# Mutating a minibinder against diphthine synthase

The surface this binder covers on diphthine synthase from Methanosarcina barkeri has a stretch of loop and strand at its center, presenting prolines, a tyrosine, an isoleucine and arginines. Polar helical patches lie alongside. The binder is an 85-residue helical miniprotein. Every structure and outcome here is a computational prediction, not an assay result.

Target sequence: MLTFIGLGLFDEYDISLKGLEAIREADMVYAEFYTSCLMGTNLEKMEKLYGKKVFLLSREDVEQHPDWLSKAKNRNLCFLTGGDTMVSTTHVDLRLRAEKLGIDTRLIHGASIASAVSGLTGLQNYRFGKSASIPHPYESRRGTRIISETPYDTIKQNLELGLHTLVFLDIDKEKGYMTVNTALELLLEVEEKRGEGIMRGAAAVGIARAGSEKPVIRADYAENLKDFNFGKPLHILVIPGKLHFLEAEALVKLAGGPVGFMKEVE

Starting binder: SRAEEIYREIISVIRHFKNLEFDEVLEPILMDLGDMAEEEGDEELERFVAELPRHRDELRELYEMIRRGRFDEERARRIFERILR

Computed backbone of the complex, before any changes:
């Protein structure tokens, strides 16, 4: 049997009791931290809590050559992912591969950043459109920068429908963790090139260290927010669409948003 | 050669953006090659870039090869030759 376990948002204590019980009963415990990571802990702390060794898997080990998977035919394996296993991952493919091999699978959920954002901001989950991801720029051999404009287009499309955009920020082994500040600078750079005016005067919400004891949640207009110090990773960005009255109030009172947000509702 | 430069730029851009969906990688490829054409005043490359979206299936094949960790240089070059016609 293969059990998929979400680890939640921030540290080793964010695992569910069901998840912890399943780990302690498992024969082998595998994890991947290339889709996300738990910034409030490390592998040693996790292993101490679990009482189990955790074997780290690369993207290739999960997505291309999951040679470890066949062991689940006659052993209990756990596969750990930050957040919730199936949210914003391709791990449904791994689950389907297991089923094709006759391996029973189950999910044990963890808190996802996709749901946590709604709670932290007061923005309603059903008012979010398609999410975006901002990658680090590509540096050409000629010395020019290529900035993906797809995140800008996604935000534009959502704003035209009055919908919020959840914006995931790149995690790269060499370039590090993208900040809300860098993300807003990149979007404003695309805005300057495109001249469509969707990012000028746009509201934005930055979130750092969701799930920690003291997360940072700050709303402002994008041009102001890019200069706010969010501190240590991980960061995530939200571009609100049309605000319902309660949503605007939540941003003002819970995220320090300008009172002007209350005047732009409905 | 120019063909070799184009091939290496396409592979390099895909490797950089491989964690994105293919539709999100096509745009950077067009932007990078378009910038190269403009900087050098290369009208032939400019026409190639304009036609490149017609080879979406071949570009997706290259992308899948890289993203899935099955990169084979010989096979990738054969796919690229189909793009060149």
């Amino acid at each position: 049997m293969l059990t998929f376990i979400g680890l939640g948002l921030f540290d080793e204590y964010d695992i569910s009791l069901k998840g912890l019980e399943a780990i302690r009963e498992a024969d082998m415990v595998y994890a991947e931290f290339y889709t996300s990571c738990l910034m409030g802990t490390n592998l040693e702390k996790m292993e101490k809590l679990y009482g189990k060794k955790v074997f780290l898997l690369s993207r290739e080990d999960v997505e291309q050559h999951p040679d470890w998977l066949s062991k689940a035919k006659n052993r209990n394996l756990c596969f750990l992912t930050g957040g919730d296993t199936m949210v914003s991952t391709t791990h449904v493919d791994l689950r389907l591969r297991a089923e094709k091999l006759g391996i029973d699978t189950r999910l044990i959920h963890g808190a996802s950043i996709a749901s946590a954002v709604s709670g932290l901001t007061g923005l309603q989950n059903y008012r979010f459109g398609k999410s975006a991801s901002i990658p680090h720029p590509y540096e050409s051999r000629r010395g020019t920068r290529i900035i993906s404009e797809t995140p800008y287009d996604t935000i534009k499309q959502n704003l035209e429908l009055g919908l919020h955009t959840l914006v995931f920020l790149d995690i790269d082994k060499e370039k590090g963790y993208m900040t809300v500040n860098t993300a807003l600078e990149l979007l404003l750079e695309v805005e300057e090139k495109r001249g469509e005016g969707i990012m000028r005067g746009a509201a934005a919400v930055g979130i750092a260290r969701a799930g920690s004891e003291k997360p940072v949640i700050r709303a402002d207009y994008a041009e102001n927010l890019k200069d706010f110090n969010f501190g240590k990773p991980l960061h995530i960005l939200v571009i609100p669409g049309k605000l319902h009255f309660l949503e605007a109030e939540a941003l003002v009172k819970l995220a320090g948003g300008p009172v002007g947000f209350m005047k732009e509702v409905e | 050669s120019r063909a070799e430069e184009i091939y290496r730029e396409i592979i390099s851009v895909i490797r950089h953006f491989k964690n994105l969906e293919f539709d999100e990688v096509l745009e950077p490829i067009l932007m990078d090659l378009g910038d190269m054409a403009e900087e050098e005043g290369d009208e032939e490359l400019e026409r190639f870039v304009a036609e490149l979206p017609r080879h979406r299936d071949e570009l997706r094949e290259l992308y899948e090869m890289i993203r899935r960790g099955r990169f084979d240089e010989e096979r990738a070059r054969r796919i690229f030759e189909r793009i060149l016609r």

Each candidate mutates the parent, the best design so far, and is compared with it.

## 1. L20P/E27M

The binder's loop residue L20 rests against target P135. E27, in helix 2, hydrogen-bonds to the backbone of target E149 but sits near the negative charges of E149 and D153.

This candidate scores far below the parent, with no reliable docking to inspect. Proline may distort the loop, though either mutation could be responsible.

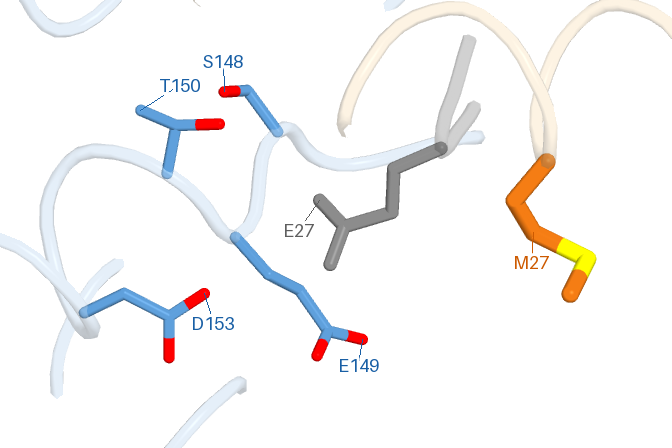
E27M near target E149, T150 and D153, with the old side chain gray, the new one orange and target residues blue. The close-ups each come from a single predicted structure, whose polar contacts are dashed; some don't hold up in repeat predictions, and the text doesn't count them.

## 2. F17N/D32T

F17, in binder helix 1, lies against target P135 and Y138. D32, in helix 2, forms a salt bridge and a backbone hydrogen bond with target R142 and touches I146.

The result is a large predicted loss, and the binder's placement becomes uncertain. Giving up both an aromatic contact and a charge pair plausibly costs too much.

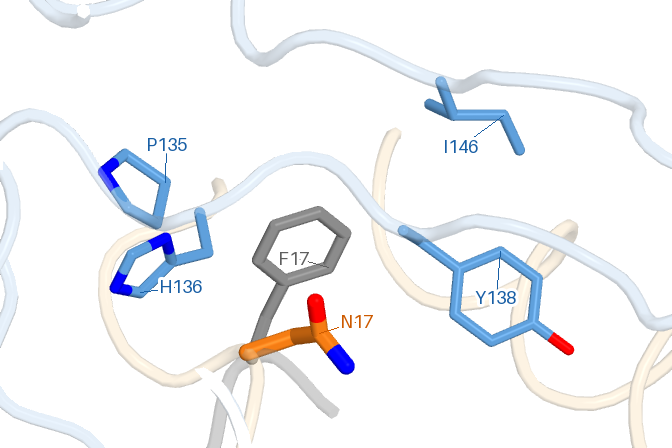
F17N beside target P135, H136, Y138 and I146.

## 3. V13I/N19W

Binder V13 touches target Y138 from helix 1, while N19, in the following loop, hydrogen-bonds to target R59.

The pair is predicted to bind better. I13 keeps Y138 and also reaches target I146, and W19 spreads across target R59, E63 and Q64, although binder R68 loses its packing against Q64. Both larger side chains probably bury more surface, with tryptophan's flat ring suiting the carbon stems of long polar residues. Their shares cannot be separated, and both carry forward in the new parent.

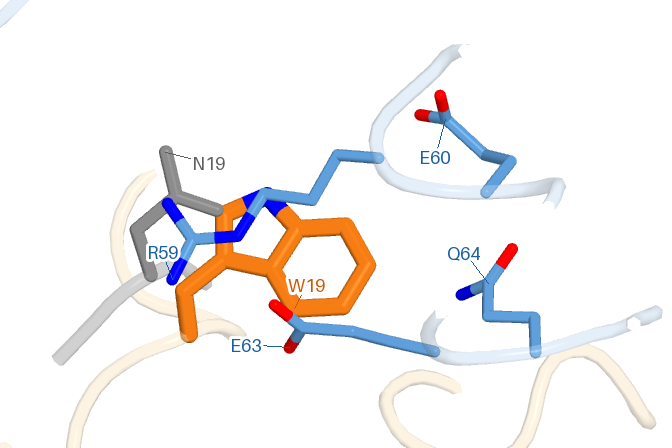
N19W alongside target R59, E60, E63 and Q64.

## 4. E27Q/M36W

Both positions are in binder helix 2. E27 still faces the like charges of target E149 and D153, and M36 leans on target R142.

Together they bring a predicted gain. Q27 hydrogen-bonds to the backbone of target T150, W36 keeps the R142 contact, and binder E9 gains packing against Y138. Neutral glutamine should relieve repulsion, and an aromatic ring is a good partner for arginine. Either could account for the gain, and both join the parent.

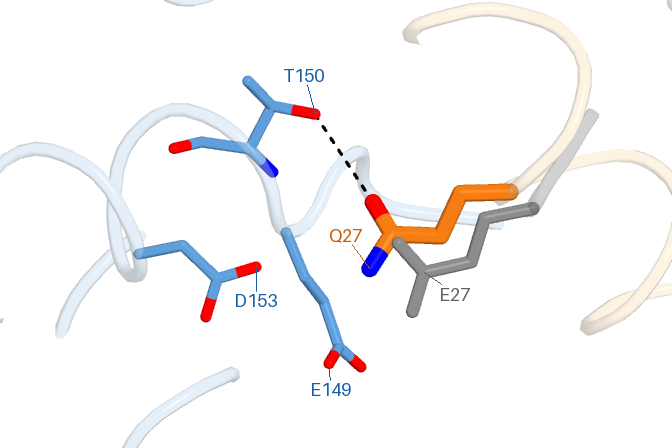
E27Q next to target E149, T150 and D153.

## 5. E9R/P28A

E9, in binder helix 1, hydrogen-bonds to target Y138 and sits snugly against it. P28, in helix 2, only grazes target I146.

Scoring far below the parent, this candidate has no dependable bound arrangement. Arginine may disrupt the Y138 bond and bring positive charge near target R141, but losing the proline could also reshape helix 2.

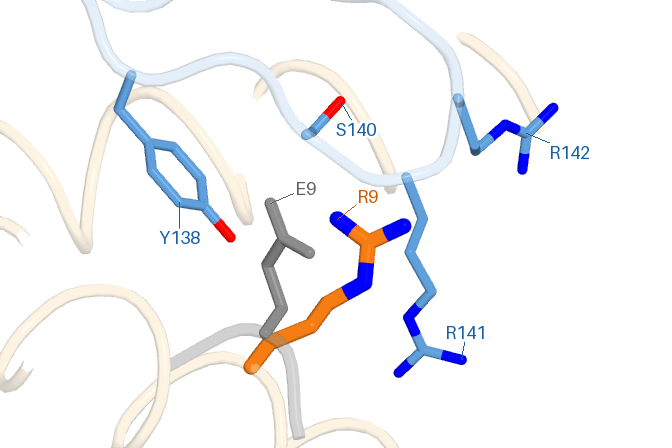
E9R near target Y138, S140, R141 and R142.

## 6. R67L/G69Y

R67, in binder helix 3, makes a salt bridge to target E63 and a backbone hydrogen bond with Q64. G69, in the next loop, brushes target Q64 and H65.

A large predicted loss follows. Both new residues make only glancing contact. Binder W19 slips off E63 and Q64, and M31 off E149, while H16 gains target H136 and K18 meets the like-charged R59. The lost salt bridge may have held this edge in place, though replacing flexible glycine could matter too.

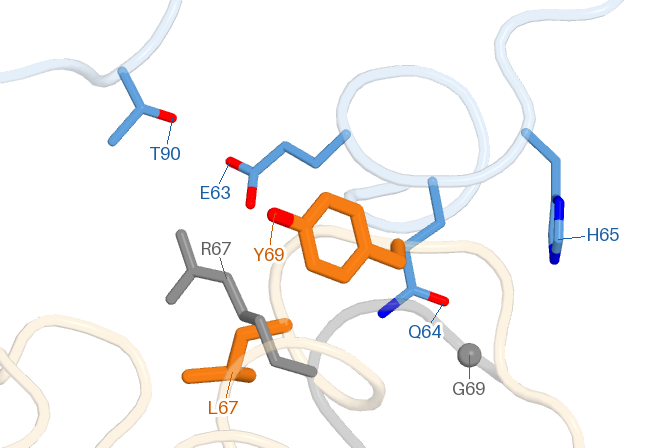
R67L and G69Y near target E63, Q64, H65 and T90.

## 7. W19L/R68N

Binder W19 covers target R59, E63 and Q64. R68, in helix 3, sits near another positive charge, target R97.

The candidate is predicted to bind much worse. L19 reaches only R59, and N68 skims Q64. The binder also loses R67's salt bridge and I66's backbone hydrogen bond with Q64. Leucine seems too small to span this patch, and any relief of repulsion at 68 does not compensate.

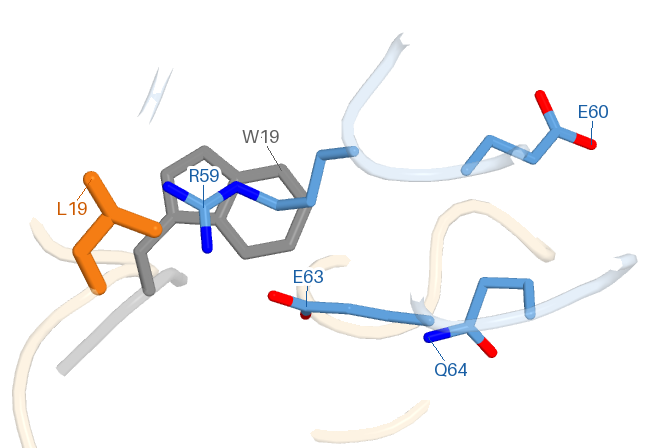
W19L facing target R59, E60, E63 and Q64.

## 8. H16D/G69Y

H16, in binder helix 1, hydrogen-bonds to the backbone of target H136 and P137 and nestles against P137 and Y138. G69 lies at the fringe of target Q64 and H65.

This pair scores well below the parent, and no trustworthy complex emerges. Aspartate lacks histidine's ring and cannot donate hydrogen bonds, which may explain it. However, G69Y also appeared in candidate 6 and remains a suspect.

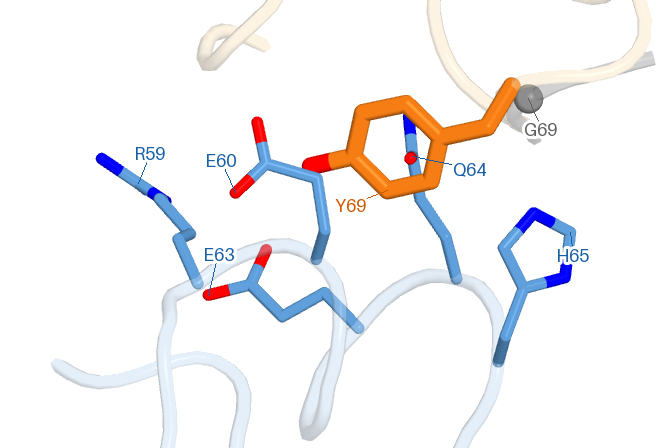
G69Y near target R59, E60, E63, Q64 and H65, with the variant laid onto the parent's pose.

## 9. H16K/D32E

Binder H16, with its backbone bonds and ring contacts, changes alongside D32, which pairs with target R142 and touches I146.

The predicted loss is large, and the binding geometry is unresolved. Lysine can donate hydrogen bonds but has no flat ring, while glutamate keeps the charge at a longer reach. Either may fit poorly.

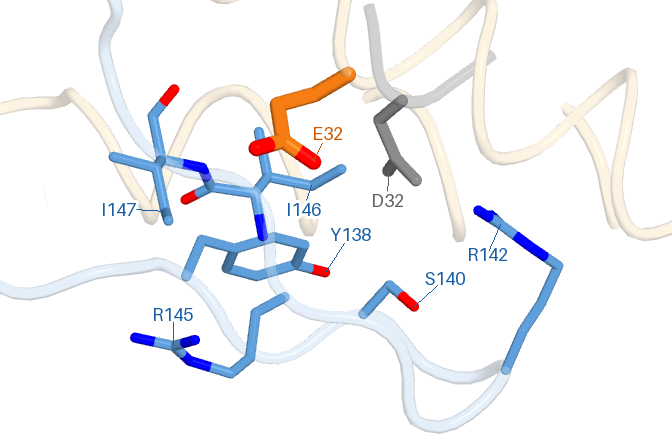
D32E near target Y138, R142 and I146, with the variant overlaid on the parent's pose.

## 10. P28L/M31F

In binder helix 2, P28 makes faint contact with target I146, and M31 lies against I146 and E149.

The candidate lands far below the parent's score. L28 merely skirts target I146, I147 and S148, and F31 keeps I146 but trades E149 for K193. Binder E24 gains hydrogen bonds to S148 and T150, and D35 pairs with R142. Yet W19 loses E63 and Q64, and I66 loses its Q64 bond. Extra bulk may tilt the binder, tightening one edge while opening the other.

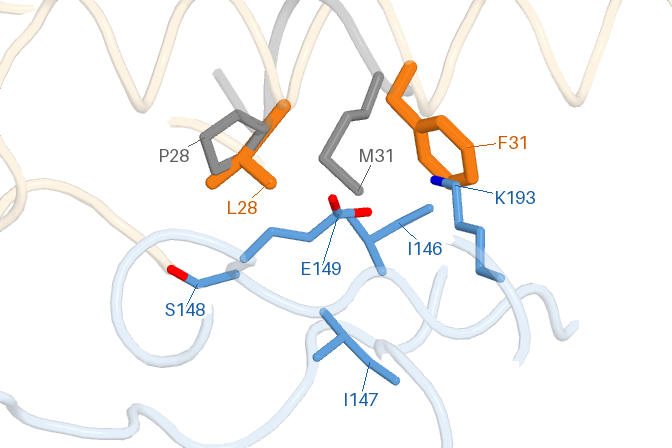
P28L and M31F beside target I146, S148, E149 and K193.

## 11. R8K/R67E

R8, in binder helix 1, hardly reaches target R141. Binder R67 holds the salt bridge to E63 and the backbone bond with Q64.

This version is predicted to bind worse. K8 has no lasting contact, and E67 only brushes Q64. Binder R70 picks up target H65, but W19 again leaves E63 and Q64, and M31 leaves E149. As with leucine at 67, the missing salt bridge is a likely cause.

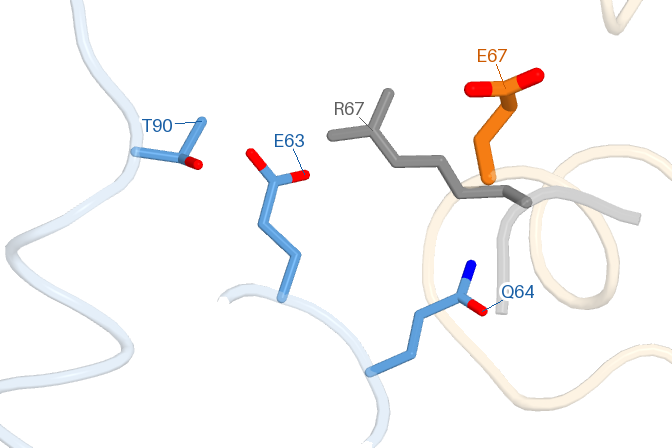
R67E near target E63, Q64 and T90.

## 12. H16A/G69Q

Binder H16 engages target H136, P137 and Y138, whereas G69 sits loosely by Q64 and H65.

The outcome is a steep predicted loss. A16 retains only Y138, while Q69 settles against Q64. Binder E9, W19 and M31 lose packing against Y138, E63 and E149, respectively. The new contact at 69 apparently cannot replace histidine's ring and hydrogen bonds.

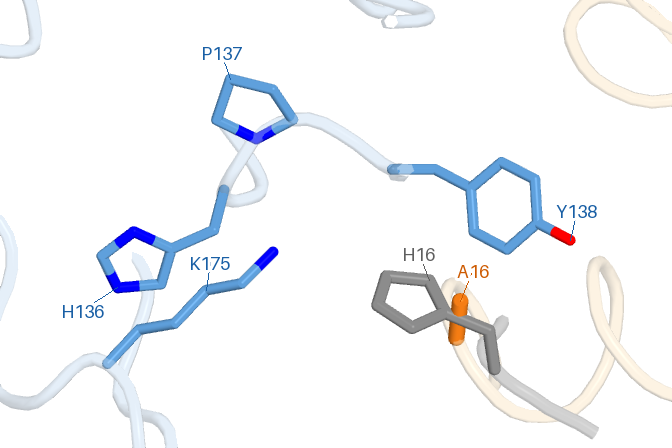
H16A beside target H136, P137, Y138 and K175.

## 13. H16I/E39R

Binder H16 bonds to the target backbone at H136 and P137. E39, in helix 2, forms a salt bridge with target R142.

This candidate scores much lower than the parent, without a credible docked structure. Isoleucine's side chain cannot hydrogen-bond, and arginine at 39 would repel R142, so both may contribute.

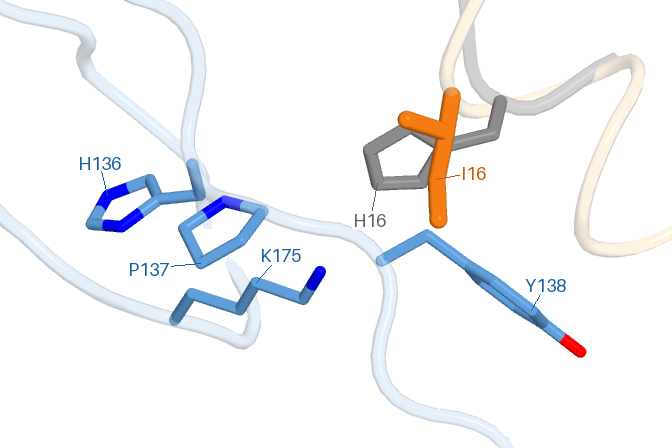
H16I near target H136, P137, Y138 and K175.

## 14. R8Y/Q27T

Binder R8 is at the margin of target R141, and Q27 hydrogen-bonds to the backbone of target T150.

The score is essentially level, and the parent stays. Y8 remains marginal, and T27 makes no persistent contact. Q27's hydrogen bond therefore looks dispensable, suggesting that any benefit of E27Q comes from removing the negative charge.

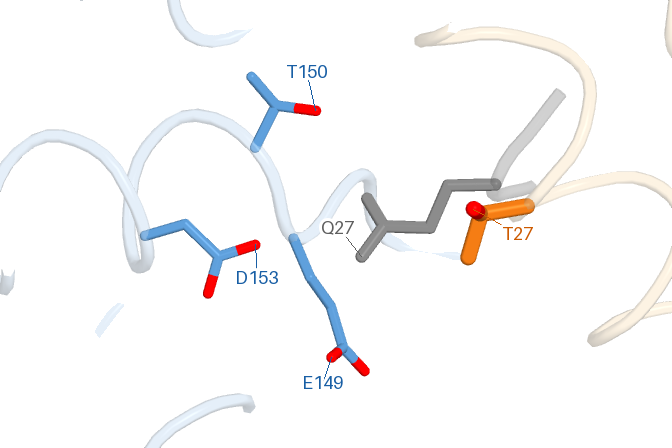
Q27T next to target E149, T150 and D153.

## What this target wants

The best design is candidate 4, carrying V13I/N19W/E27Q/M36W. It is predicted to bind far better than the start, with a confidently modelled interface.

Final binder: SRAEEIYREIISIIRHFKWLEFDEVLQPILMDLGDWAEEEGDEELERFVAELPRHRDELRELYEMIRRGRFDEERARRIFERILR

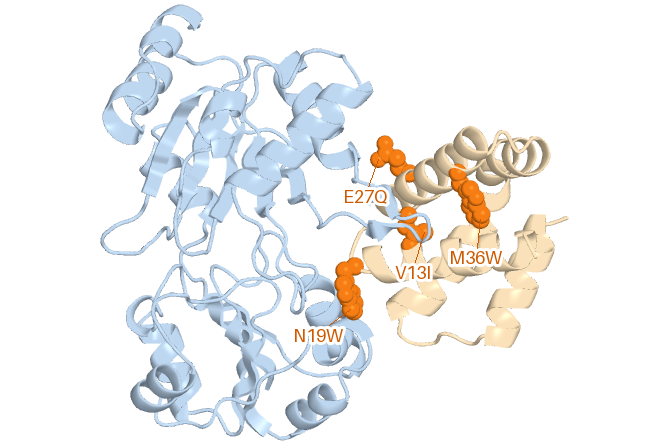
The final complex, with the target pale blue, the binder pale orange and side chains that differ from the start as orange spheres.

Mutations came in pairs, so preferences at individual positions are inferences. The predictions favor surrounding target P135 through Y138 with hydrogen-bonding E9 and S12, nonpolar I13, F17 and L20, and histidine at binder position 16. Every candidate replacing that histidine scores far below its parent.

At target R59, E63 and Q64, they favor a broad aromatic at binder position 19 and a positive partner for E63 at 67. Target R142 suits the binder's acidic D32 and E39, with W36 alongside. Near acidic E149 and D153, a neutral polar residue at binder position 27 looks sufficient.

The predictions argue against reversing the binder's charges at 9, 39 or 67, placing proline at 20, enlarging 28 and 31 together, or replacing G69 with a bulky residue.